Student: The target is an ester cyclase from Bacillales, and the binder is an antibody Fv.

Target sequence: MTSKERNNAEAVKAFIEDPANRELLERTEQFFAGQWTEAFADRRYAAEEILAQGDKAVARIAMTGTHAGAFAGIEATGRTIKGTQFREFRLEDGRILEHRGWFDTGLLLPQLQSRP

Starting Fv: VH: QVQLTESGPGLVAPSQSLSITCTVSGFSLTKYQVHWVRQPPGKGLEWLVVIFERGNIFYNSALKSRLSISKDNSKSQVFLKMNSLQTDDTAMYYCARIDDEDYWGQGTTLTVSS VL: DIELTQSPATLSVTPGDSVSLSCRASQSVDDYLHWYQQKSHESPRLLIKYTSQRDSGIPSRFSGSGSGTDFTLSINSVETEDFGMYFCQQGPIYPLTFGGGTKLEIK

The predicted pose of the binder on its target:
């Protein structure tokens, strides 16, 4: 990995883990983002893995949220649930110019249906 | 600059109700949750309630029958009410934003005494 | 509700000693365990978040470790400004709970 690619990966990690950017990580290519933000509070994001090549990077992002509103007919439980997002970035001179993301939605509902 | 400031009555008689206000600045109540935490004199911290950015609420299980919380996003104010006060409700009451960056008010003292 | 049990209740030391404070959770909290310092007549101050991450401006003599149910706050070479109360807190698993505290006092 080149030093440019390492710098890009560091910039992407800093972006993902900055609380000021949380709303930007909730803009996705799917309508699901509204369901996520409406039913889950205290949403937090952390980079799990970043692959950088040239001026592009892809991140697998861990998401957590507190089940504080109705989701798929299940009323708020107060449980913290874990989700996954993938997000693609394009950079120039170490600055993020464009990004877009996709949530892995398939694991959310089973977490709320399981008894602790 | 993020700030939270509590204001309340100071002294209240037993069996009456507490009403305290948290006024926030430097952030929007539409984006961040606000917590209330109390501390009796010489004792530990007791979490009371959270109100989330969208208005969802979780209460302390032991106190939920006596607590209520609301907010006015446009006034940047969060309102805590507690009914049926007793002397062991005497405490410092803090409002706080508990997030990856913590911000606490300076607290307001409530004394419940005849 | 998740109970947090702190030990010892009081720890008497001289400046320069190194100490460890324990927090045990009644069920796993993953790494969602945080440590607060509170000096007399002050609001609580966040020291360590997510088990081991120092908050901004916290001296490196403070460190945290543990996982699941057993957590430790360590202070290397205690300074006179470190005396006070220390609380662990779990969240964002609701309801949030605090431990009962450990008092760090001068011997």
């Amino acid at each position: 990995m080149t030093s440019k690619e390492r710098n890009n990966a560091e910039a992407v990690k800093a972006f993902i883990e900055d609380p000021a950017n949380r709303e930007l990580l909730e803009r996705t290519e799917q309508f699901f983002a509204g369901q996520w933000t409406e039913a889950f509070a205290d949403r937090r994001y952390a980079a799990e893995e970043i692959l950088a090549q040239g001026d592009k990077a892809v991140a697998r992002i861990a998401m957590t949220g507190t089940h504080a509103g109705a989701f798929a007919g299940i009323e708020a439980t107060g449980r913290t649930i874990k989700g996954t997002q993938f997000r693609e970035f394009r950079l120039e001179d170490g600055r993020i110019l464009e990004h877009r993301g996709w949530f892995d939605t398939g694991l959310l509902l089973p977490q709320l249906q399981s008894r602790p | 600059q993020v700030q939270l400031t509590e204001s309340g009555p100071g002294l209240v008689a037993p069996s009456q109700s507490l009403s305290i206000t948290c006024t926030v600045s430097g952030f929007s109540l539409t984006k961040y949750q606000v917590h209330w935490v109390r501390q009796p004199p010489g004792k530990g911290l007791e979490w009371l309630v959270v109100i989330f950015e969208r208005g969802n609420i979780f209460y302390n299980s032991a106190l939920k029958s006596r607590l209520s919380i609301s907010k006015d996003n446009s006034k940047s104010q969060v309102f805590l009410k507690m009914n049926s006060l007793q002397t062991d409700d005497t405490a410092m009451y803090y409002c706080a934003r508990i997030d990856d960056e913590d911000y606490w008010g300076q607290g307001t003292t409530l004394t419940v005494s005849s | 509700d998740i109970e947090l049990t702190q030990s010892p209740a009081t720890l008497s030391v001289t400046p320069g000693d190194s100490v460890s404070l324990s927090c045990r959770a009644s069920q796993s909290v993953d790494d969602y365990l945080h440590w607060y310092q509170q000096k007399s007549h002050e609001s609580p101050r966040l020291l360590i978040k997510y088990t081991s991450q120092r908050d901004s401006g916290i001296p490196s003599r403070f460190s945290g470790s543990g996982s699941g149910t057993d957590f430790t706050l360590s202070i290397n070479s205690v300074e006179t400004e470190d005396f006070g109360m220390y609380f662990c807190q779990q969240g964002p698993i609701y309801p949030l709970t605090f431990g009962g505290g450990t008092k760090l006092e001068i011997k």

What is the site like?

Tutor: It spans helices, strands and loops. Charged residues such as R22, D42, R43, R44 and K82 accompany a patch of small ones, including A41, T66, A68, G78 and T80. All structures and outcomes we discuss are computed predictions, plausible but unconfirmed by experiment. Binder residues carry VH or VL, unprefixed ones are the target's, and numbering is sequential along each chain rather than by an antibody scheme.

Student: The first step is VL Y32F. The tyrosine rests against T80. What does removing its hydroxyl do?

Tutor: Predicted affinity holds about level, so the starting design remains the current lead. The phenylalanine touches T80 and K82, while VH R54 loses contact with E38. The hydroxyl seems dispensable.

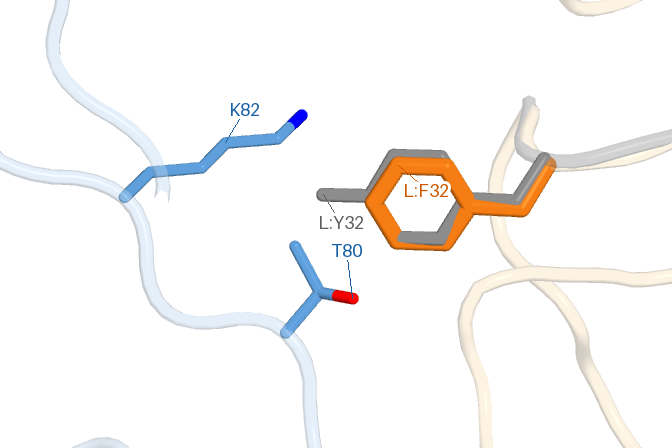
VL Y32F near T80 and K82, with the old binder overlaid on the new pose, the old side chain gray, the new one orange and target residues blue. Only one of the repeated predictions is pictured each time, with dashes for its possible hydrogen bonds; the text goes by what most predictions agree on, which may be fewer bonds.

Student: What about VH E53D/VH F58Q/VL D30G? VH E53 forms a salt bridge with R43, VL D30 forms one with K82, and VH F58 lies across A68, A76, T77 and G78.

Tutor: Predicted affinity falls, and the Fv cannot be placed reliably. Shortening one acid, removing another and replacing a ring with an amide could each be costly, but their effects cannot be separated.

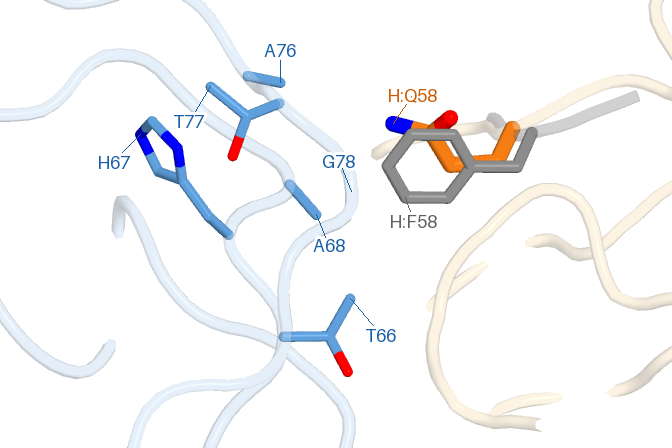
VH F58Q with target residues A68, A76, T77 and G78.

Student: VL Y50 hydrogen-bonds to R44. How does VL Y50E fare?

Tutor: There is little difference in predicted affinity, and the change is not kept. Although opposite in charge to R44, the glutamate finds no stable partner. The original hydrogen bond probably contributes little.

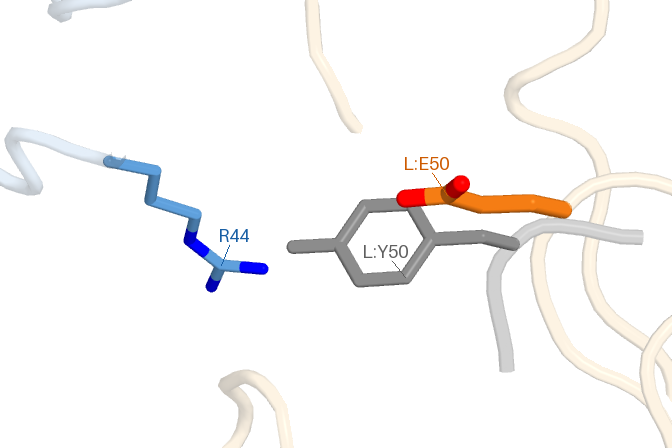
VL Y50E beside target R44.

Student: Take VH F52Y/VH D100S/VL Y32D. VH F52 sits against A41, T66 and A68, VH D100 pairs with R22 and R44, and VL Y32 touches T80.

Tutor: Predicted affinity falls sharply, with no trustworthy pose to read contacts from. Removing an acid that serves both arginines is a plausible cause, though either aromatic replacement may share the blame.

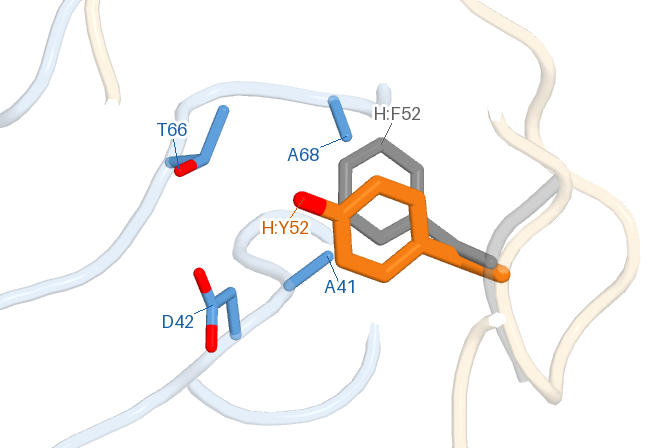
VH F52Y, overlaid on the earlier design's pose, near A41, D42, T66 and A68.

Student: And VH F52Y/VH I98V/VL Y50I? VH F52 has those same neighbours, VH I98 grazes R44, and VL Y50 hydrogen-bonds to it.

Tutor: This brings a fall in predicted affinity, and the binding geometry is again uncertain. Both combinations containing VH F52Y do poorly, suggesting little room for a hydroxyl there, but neither isolates it.

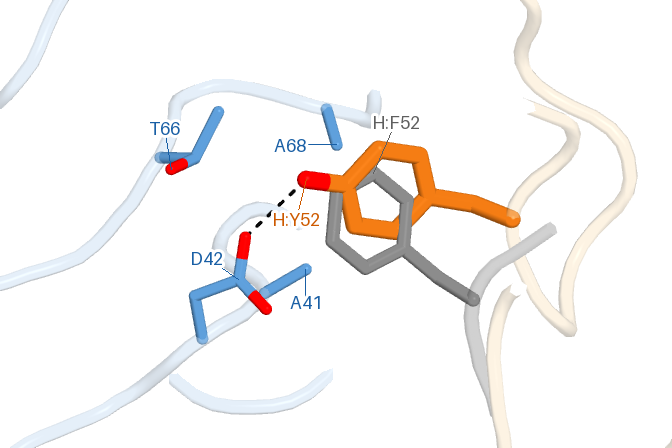
VH F52Y with target residues A41, D42, T66 and A68.

Student: VL I93 only brushes T80. What happens with VL I93E?

Tutor: Predicted affinity rises, making this the current lead. The glutamate lies against R79, VL Y32 reaches K82, and VL P92 gains a hydrogen bond between its backbone and that of T80. An acid likely suits the neighbouring arginine better than a hydrophobic group does.

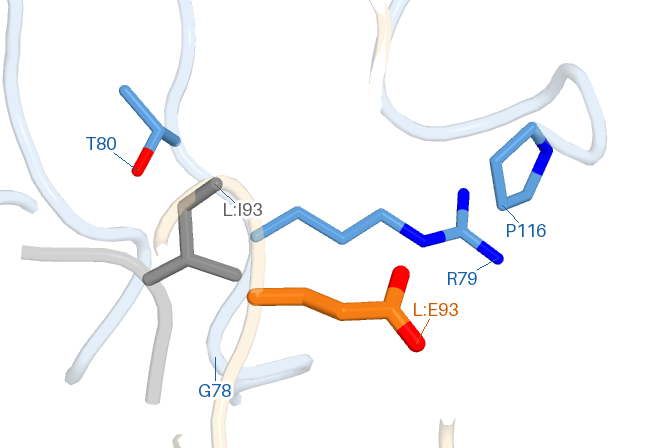
VL I93E with target residues G78, R79, T80 and P116.

Student: Consider VH Y32M/VH N56F/VL Y94I. VH Y32 skims P19 and R22. VH N56 touches A68 and hydrogen-bonds to its backbone. VL Y94 contacts T66 and G78, sharing a backbone hydrogen bond with G78.

Tutor: Predicted affinity falls. The methionine has no lasting contact, the phenylalanine meets A68 and G69 without the hydrogen bond, and the isoleucine keeps G78 but loses T66. VH Q33 and VH F52 also lose packing against D42. Together these losses may outweigh gains such as a salt bridge from VL D31 to R44.

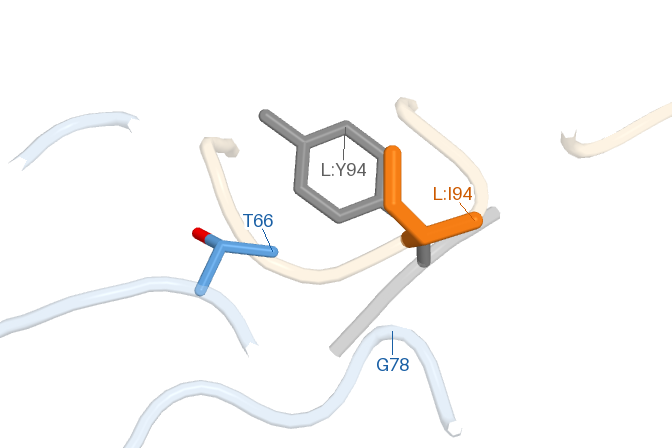
VL Y94I beside target T66 and G78.

Student: VH K31 began in a salt bridge with E23, but hardly reaches it in the current lead. What does VH K31I do?

Tutor: It gives a rise in predicted affinity and is carried forward. Its backbone hydrogen-bonds to R22, which swaps its salt bridge from VH D100 to VH E53, while VH R54 comes near R43. Removing a positive charge near R22 may help, since the isoleucine side chain shows no packing of its own.

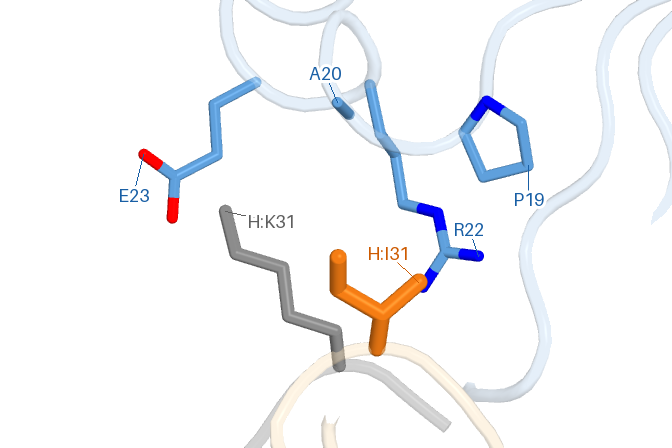
VH K31I with target residues P19, A20, R22 and E23.

Student: How about VL Y94F, where the tyrosine meets T66 and G78?

Tutor: Predicted affinity falls. The phenylalanine retains the packing and the backbone bond, although elsewhere VH E53 loses R22. The hydroxyl may matter, but the local contacts do not show why.

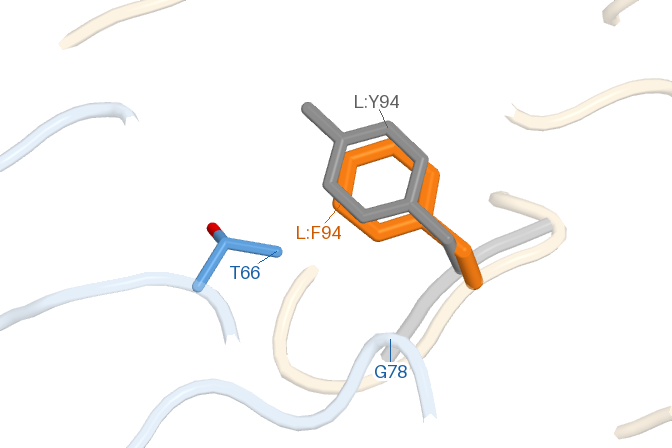
VL Y94F beside target T66 and G78.

Student: And VL Y94H, replacing that same tyrosine against T66 and G78?

Tutor: Here too predicted affinity falls, so tyrosine stays. Histidine preserves the contacts and even adds a hydrogen bond to the G78 backbone, which leaves the drop unexplained.

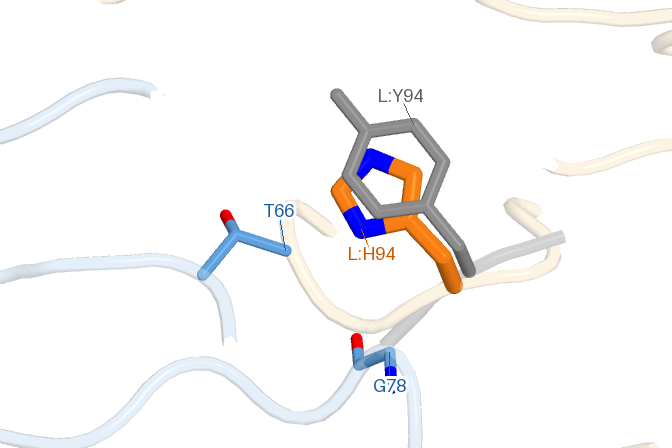
VL Y94H beside target T66 and G78.

Student: Next is VH E53D/VH F58L/VL E93I. VH E53 pairs with R22 and R43, touches A41 and hydrogen-bonds to the D42 backbone. VH F58 covers A68, A76 and G78, and VL E93 leans on R79.

Tutor: The result is a fall in predicted affinity. Aspartate keeps only the salt bridges, leucine keeps only A68, and isoleucine just grazes G78. Contacts with T80 thin out too. Undoing the helpful VL I93E probably contributes, and the shorter VH side chains may add to the cost.

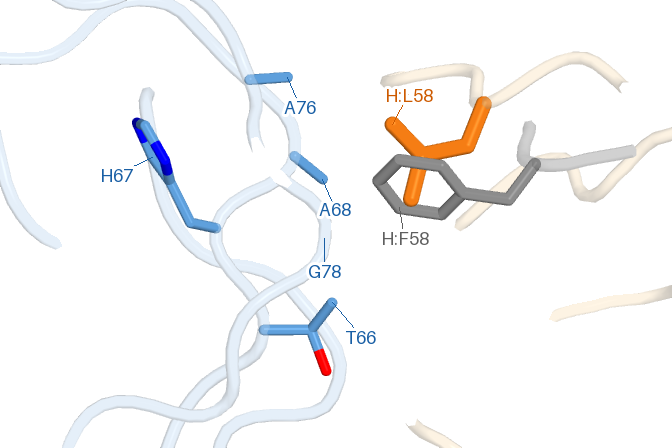
VH F58L with target residues A68, A76 and G78.

Student: VL Y32 now rests on T80 and K82. What comes of VL Y32S?

Tutor: Predicted affinity is essentially unchanged, and the current lead stands. Serine makes no persistent contact, so the ring's packing appears to be worth little in this design.

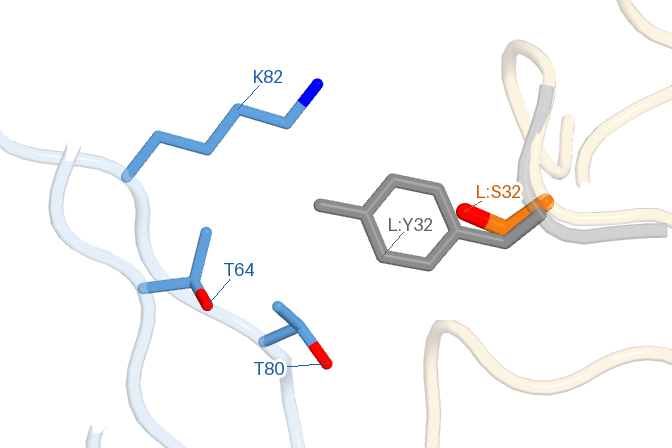
VL Y32S with target residues T64, T80 and K82.

Student: VH F58W enlarges the ring lying over A68, A76 and G78. What follows?

Tutor: Predicted affinity falls. Tryptophan contacts A76, T77 and G78 but gives up A68, which VH F52 picks up, and VL P92 loses its bond to the T80 backbone. The extra bulk may shift how the neighbouring loops sit.

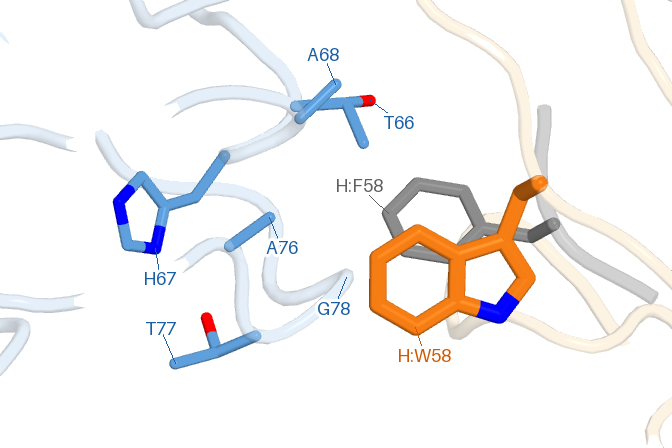
VH F58W with target residues A68, A76, T77 and G78.

Student: VH R54 hydrogen-bonds to the T37 backbone and sits near R43, another positive charge. What about VH R54Q?

Tutor: Predicted affinity scarcely moves, so arginine is retained. Glutamine keeps the T37 bond and adds one to R43. The apparent repulsion was perhaps mild to begin with.

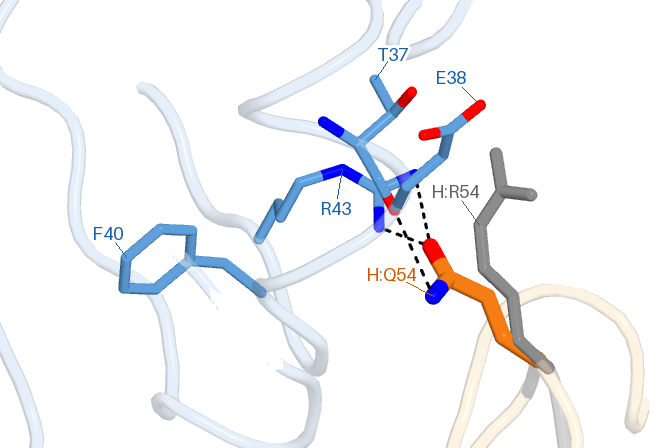
VH R54Q with target residues T37, E38, F40 and R43.

Student: VL P92 hydrogen-bonds to T80 through its backbone. How does VL P92A do?

Tutor: Predicted affinity rises, and the change joins the current lead. Alanine keeps the bond between the backbones, the VL G91 backbone now bonds to T80, and VL E93 forms a salt bridge with R79. Without proline's constraint, CDR-L3 may settle better along this strand.

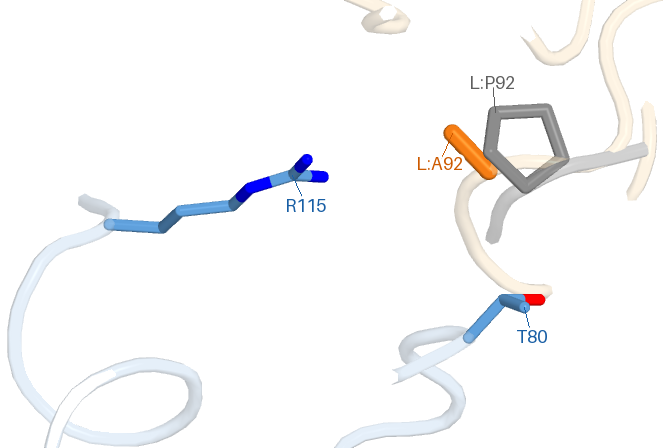
VL P92A with target residues T80 and R115.

Student: Now VH Y32F/VL Y32F/VL Y94H. VH Y32 touches P19, VL Y32 touches T80 and K82, and VL Y94 meets T66 and G78.

Tutor: With these together, predicted affinity rises, and all are kept. VH F32 stays on P19, VL F32 adds T64, and VL H94 adds a hydrogen bond to the G78 backbone. The VH I98 backbone bonds to R44, and VH D99 pairs with R22 despite nearing the like-charged D42. Meanwhile VH I31 and VH E53 lose their bonds to R22, and VL E93 its bridge to R79.

On earlier leads, VL Y32F alone was neutral and VL Y94H alone was unfavorable. The gain could come from VH Y32F, from the combination or from the altered CDR-L3 background.

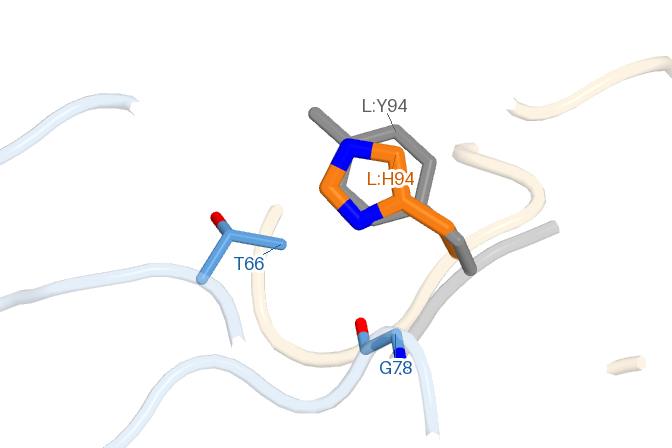
VL Y94H with target residues T66 and G78.

Student: What about VL D31G/VL Y50R/VL H94F? VL D31 pairs with K82, VL Y50 hydrogen-bonds to R44, and VL H94 touches T66 and bonds to G78.

Tutor: Predicted affinity falls steeply. Neither glycine nor arginine holds a contact, and phenylalanine lacks histidine's extra hydrogen bond. VH Q33 loses D42 and VH D99 loses R22, though the VL D30 backbone gains a bond to K82. Removing an acid and adding a base probably suits this positive surface badly, but no single change is isolated.

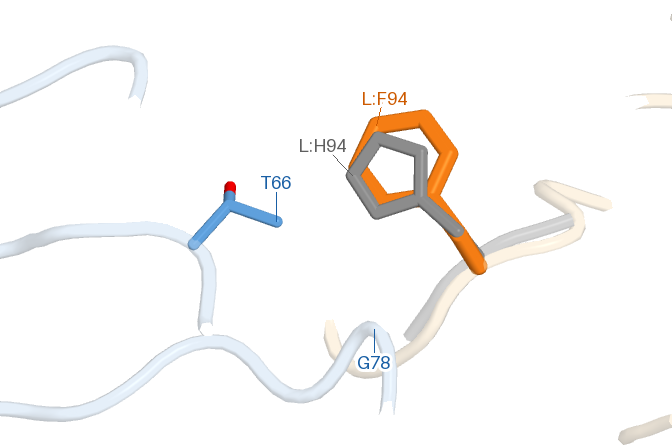
VL H94F beside target T66 and G78.

Student: Which design comes out best overall?

Tutor: The one carrying VH K31I/VH Y32F/VL Y32F/VL P92A/VL I93E/VL Y94H. Its predicted affinity is far above the starting design's, and its interface is modelled with confidence.

Final Fv: VH: QVQLTESGPGLVAPSQSLSITCTVSGFSLTIFQVHWVRQPPGKGLEWLVVIFERGNIFYNSALKSRLSISKDNSKSQVFLKMNSLQTDDTAMYYCARIDDEDYWGQGTTLTVSS VL: DIELTQSPATLSVTPGDSVSLSCRASQSVDDFLHWYQQKSHESPRLLIKYTSQRDSGIPSRFSGSGSGTDFTLSINSVETEDFGMYFCQQGAEHPLTFGGGTKLEIK

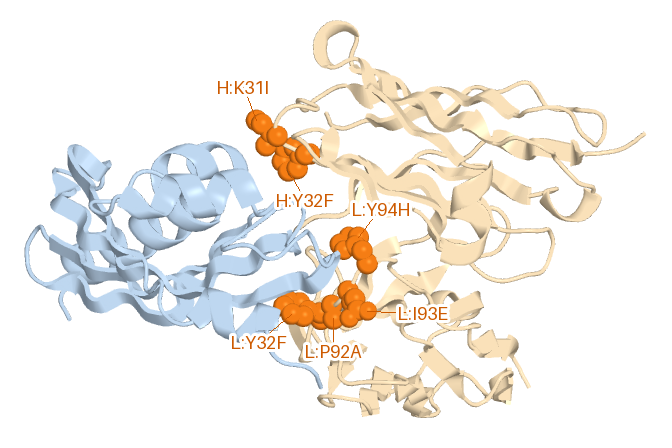
The whole final complex, with the target pale blue, the binder pale orange and side chains that differ from the start as orange spheres.

Student: So what does this target want from a binder?

Tutor: The predictions favor acids facing its basic residues: VH D99 and VH D100 at R22 and R44, VH E53 at R43, and VL D30 and VL D31 at K82. The amides of VH Q33 and VH N56 supply hydrogen bonds to D42 and A68, while phenylalanines at VH 52 and VH 58 cover the small residues. Much of that rests on modelled contacts and combined changes.

Single changes give firmer support to isoleucine over lysine at VH 31, and to alanine at VL 92 and glutamate at VL 93, where CDR-L3 follows G78 to T80. VL 94 favors a polar ring: tyrosine, or histidine in the final combination. VL 32, VL 50 and VH 54 each tolerate some substitution.

The predictions argue against tryptophan at VH 58 and phenylalanine at VL 94. Less certainly, they disfavor tyrosine at VH 52, smaller side chains at VH 58, and any loss of acids facing the target's arginines and K82.